The surface covered by the binder lay across several strands of an SH3 domain-containing protein from Propionibacteriales, together with the adjoining loops. It offered a run of small residues with accessible backbone, a phenylalanine, and a scattering of charged and polar side chains.

Target sequence: MSTPSSMRRLVTAAVSLPLLAGGFVALNATSASADCGSHPAWQNLSSGAGRVTNSSPIRTGPYQSCDVVPNGQVGTSKDLFYHCWVLNREGNKWTHVRVANTTIEGWMYNGNLNDGGSTAPSNQCTA

The starting design, a 75-residue minibinder: MSEFEKAIEKLVEKAKTQPNYGVKAEYKGVKYQIAARKLSNGKYTVIIMDIKTSKDKPSIEVEPEKALEKVKEVL

All structures and binding outcomes described here were computed, and none was measured. Each mutant was made from the best design so far, called the reference, and compared with it. The starting design was the first reference.

The binder mutation S54→A was computed to be strongly unfavorable. From its loop, serine had hydrogen bonded to target N44 and made a backbone hydrogen bond to target R98. Alanine has no hydroxyl, so the loss of a polar side-chain contact was a plausible cause, although the mutant could not be placed reliably on the target.

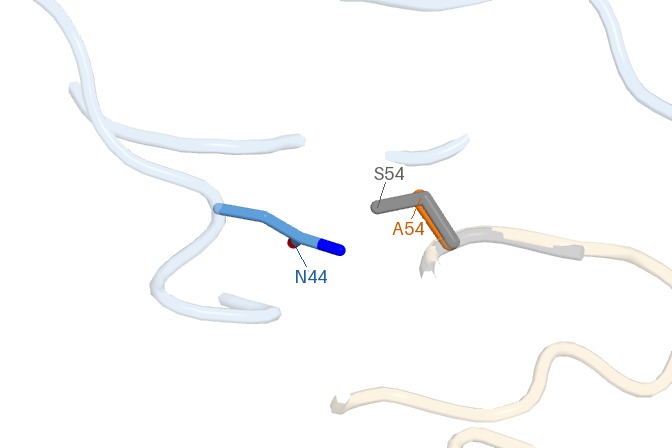
S54→A laid onto the reference pose near target N44, with the old side chain in gray, the new one in orange and the target in blue. Only one of the repeated predictions is pictured each time, with dashes for its possible hydrogen bonds; the text follows the consensus of the predictions, so the two can differ.

With I48→V, in the binder's third strand, predicted affinity fell. Isoleucine had only grazed target F81, and the valine mutant had no dependable binding position. So faint a contact did not explain the result.

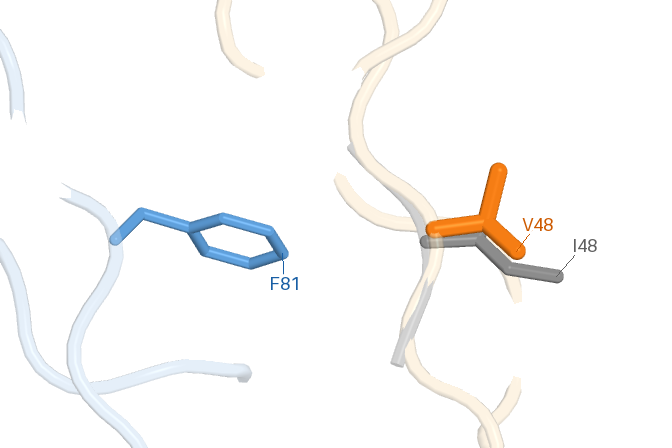
I48→V beside target F81.

K24→T, in the first strand, was heavily disfavored by the calculation. Lysine had rested against target S46 and hydrogen bonded to the backbone of target L45. The mutant's placement was uncertain, but short, branched threonine probably could not span the same distance.

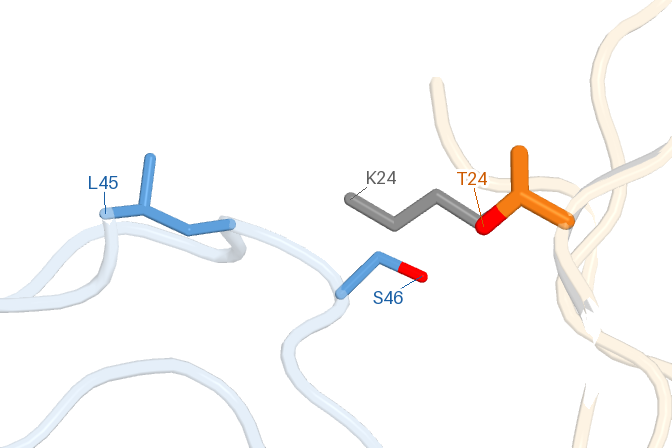
K24→T laid onto the reference pose, with target L45 and S46.

Shortening a third-strand side chain with I47→V made predicted affinity fall sharply. Isoleucine had nestled against target D79, F81 and A100, whereas valine yielded no trustworthy complex. The two differ by a single methylene group, which suggested that this patch needed to be well filled.

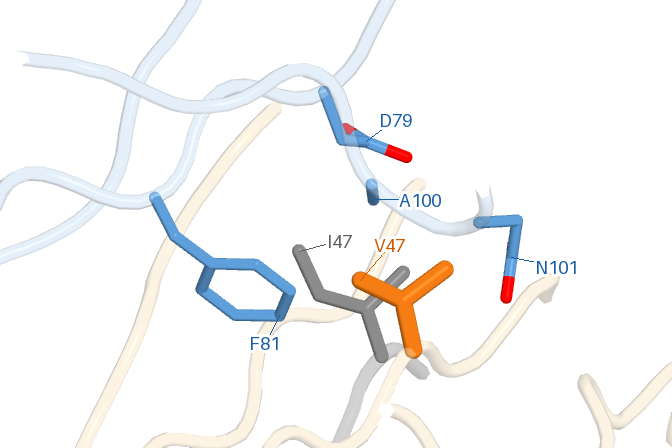
I47→V among target D79, F81, A100 and N101.

R37→K, in the second strand, was predicted to be harmful. Arginine had formed a salt bridge with target D79 while lying against the positively charged target R51. Lysine stayed next to R51 but lost the bridge, so it apparently kept the repulsion without the compensating attraction. Conserving a charge did not conserve its interactions.

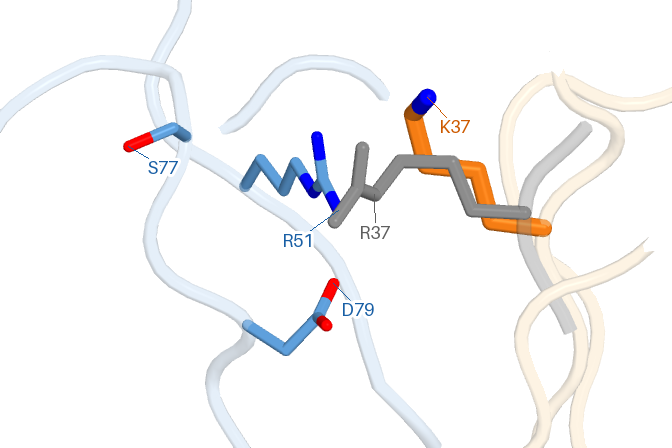
R37→K with target R51, S77 and D79.

The loop mutant I51→N was much less likely to bind, by the model. Isoleucine had leaned on target S46 and made a backbone hydrogen bond to target N44; with asparagine, no clear arrangement emerged. Asparagine has the same backbone groups, so the nonpolar side chain may have helped hold them in position.

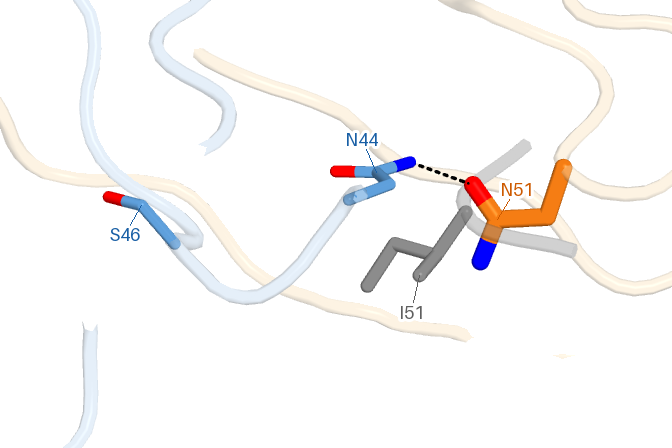
I51→N near target N44 and S46.

The calculation disfavored P19→Y, also in a loop. Proline had brushed target N114, and tyrosine only skimmed target R51 and N114. Elsewhere, binder K24 gained contact with target S47, and binder Q33 gained a hydrogen bond to the backbone of target G48. These gains did not account for the decline; perhaps the loop missed proline's rigidity.

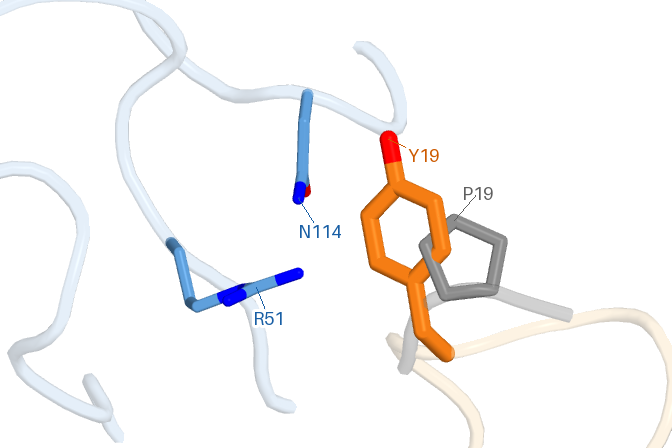
P19→Y alongside target R51 and N114.

For Q33→S, in the second strand, predicted affinity fell steeply. Glutamine had hydrogen bonded to target S46 and lain across target S46, G48 and F81. Serine left the docking unresolved. Although it can also form hydrogen bonds, it was presumably too short to cover that surface.

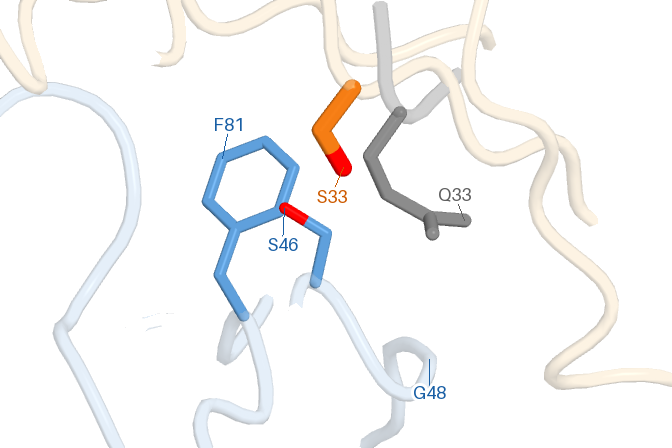
Q33→S facing target S46, G48 and F81.

S54→K was predicted to be very harmful. Where serine had bonded to target N44 and R98, lysine gave no reliable contacts to inspect. Its positive charge may have been repelled by R98, but neutral alanine had also fared badly, so both probably lacked a suitable replacement for serine's polar contact.

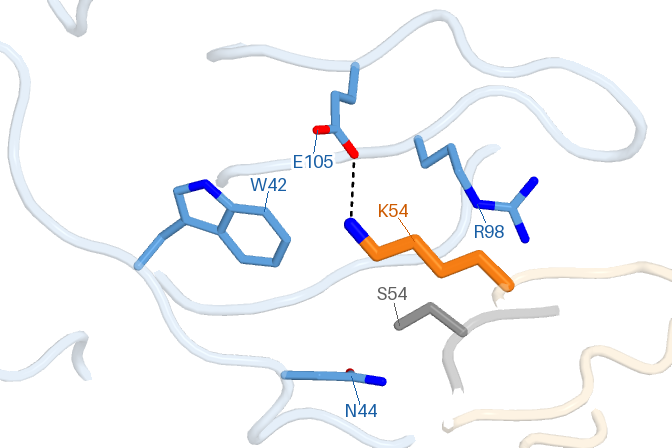
S54→K amid target W42, N44, R98 and E105.

M49→I, in the third strand, was computed to be highly unfavorable. Methionine had fitted against target N44 and F81, and the mutant could not be docked with any certainty. Both side chains are hydrophobic, but a flexible, unbranched one may have followed the aromatic ring more easily than one branched near the backbone.

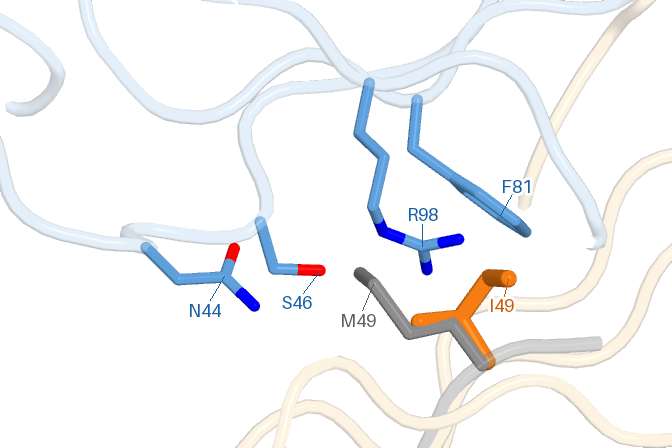
M49→I laid onto the reference pose, with target N44, S46, F81 and R98.

With the loop mutation N20→I, predicted affinity rose sharply. Asparagine had touched target G50 and hydrogen bonded to the backbone of target A49. Isoleucine gave up that bond and settled against target A49, G50 and D79. An exposed hydrogen bond competes with water, so broader nonpolar coverage was probably worth more here. This mutant became the reference, and N20→I was carried forward.

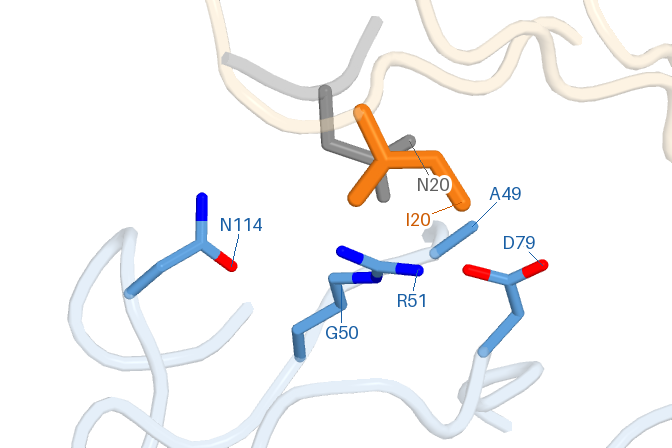
N20→I with target A49, G50, R51, D79 and N114.

G22→S, in the first strand, was strongly disfavored by the calculation. Glycine had made no persistent target contact, and serine just reached target G48 and A49. Binder Q33 meanwhile traded its packing against G48 for a hydrogen bond to that residue's backbone and contact with target S46. These shifts did not clearly explain so large a penalty.

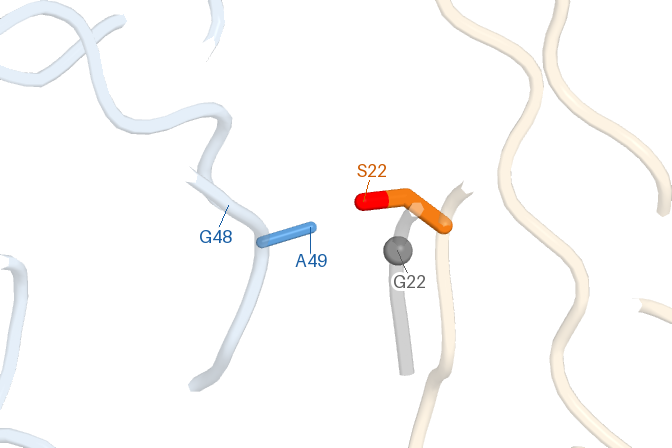
G22→S next to target G48 and A49.

S54→E was computed to be favorable. In place of serine's hydrogen bonds, glutamate formed a salt bridge with target R98 and a hydrogen bond to target H83, and lay against both. This seemed to outweigh the nearby negative charge of target E105, and to supply the polar partnership that alanine and lysine presumably could not. The design carrying N20→I/S54→E became the reference.

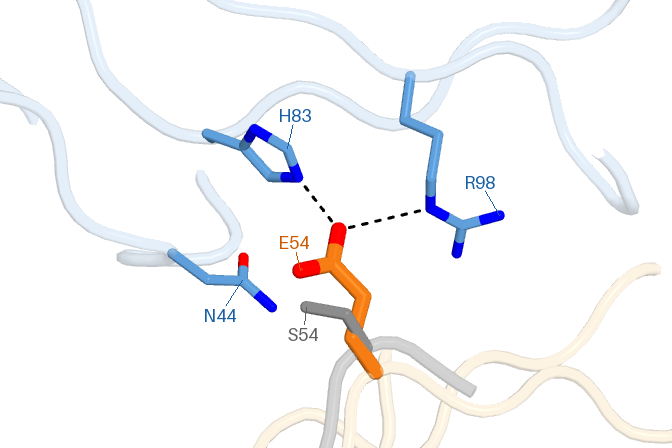
S54→E near target N44, H83 and R98.

On this reference, G22→S was predicted to be harmless but no improvement, and it was not kept. Glycine had grazed target A49, while serine lightly touched target G48 too. Binder Q33 lost its hydrogen bonds to target S46 and its contact with G48, but now rested against S46. Binder K24 gained a hydrogen bond to S46, and binder I47 gained contact with target A100, possibly offsetting the losses. The same mutation thus had different computed effects in two backgrounds.

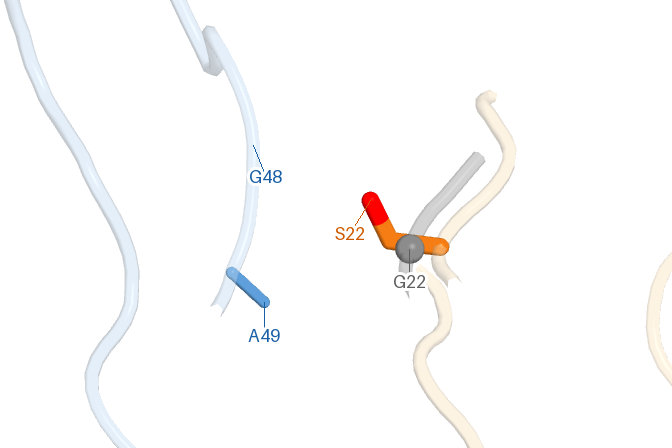
G22→S with target G48 and A49.

N41→S left predicted affinity essentially unchanged. Neither side chain made lasting contact with the target from this binder loop, which fitted the neutral result. The reference stayed as it was.

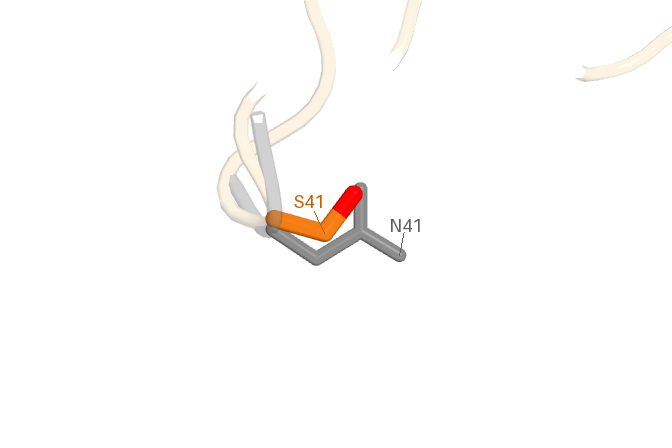
N41→S, with no target residue close enough to be drawn.

A35→S, in the second strand, made the design far less likely to bind, by the model. Both residues made only glancing contact with target A49. However, binder I20 lost contact with target D79, and binder Q33 lost both its hydrogen bond to the backbone of target S46 and its contact with target G48. The added hydroxyl may have disturbed how these neighbors sat.

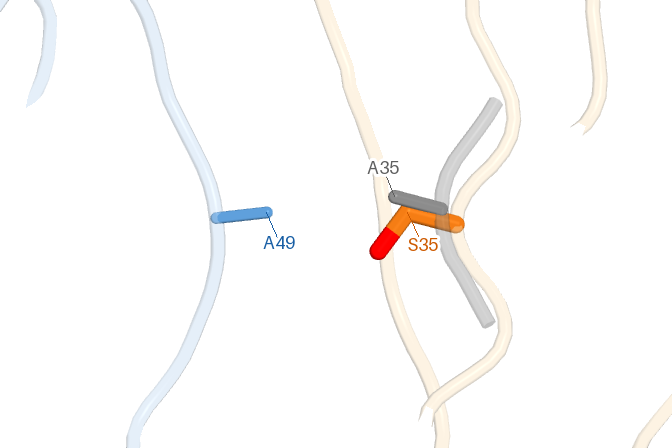
A35→S beside target A49.

The best design overall carried N20→I/S54→E. Its interface was modelled with confidence, and its predicted affinity was far above that of the start.

Final sequence: MSEFEKAIEKLVEKAKTQPIYGVKAEYKGVKYQIAARKLSNGKYTVIIMDIKTEKDKPSIEVEPEKALEKVKEVL

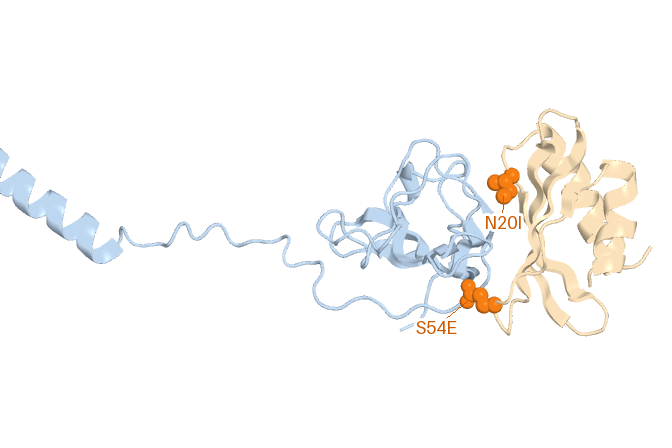
The whole final complex, with the target in pale blue, the binder in pale orange and the side chains from N20→I/S54→E as orange spheres.

Against this target, the predictions favored a binder with closely fitted nonpolar side chains: isoleucine at 20 over target A49, G50 and D79, isoleucine at 47 and methionine at 49 against target F81, and isoleucine at 51 beside target S46. They also favored long polar side chains, with lysine at 24 reaching the backbone of target L45, glutamine at 33 bonding to target S46, and arginine at 37 pairing with target D79. Near target R98 and H83 they preferred glutamate at 54. Binder D56 also bridged to R98 and, like binder S59, bonded to target N101, though neither was varied.

The predictions argued against shortening binder residues 24, 33 or 47, and against lysine at 37, isoleucine at 49, asparagine at 51, and alanine or lysine at 54. Even where direct contact was faint, they favored keeping binder P19, A35 and I48, and glycine was the safer choice at 22, where serine was at best neutral.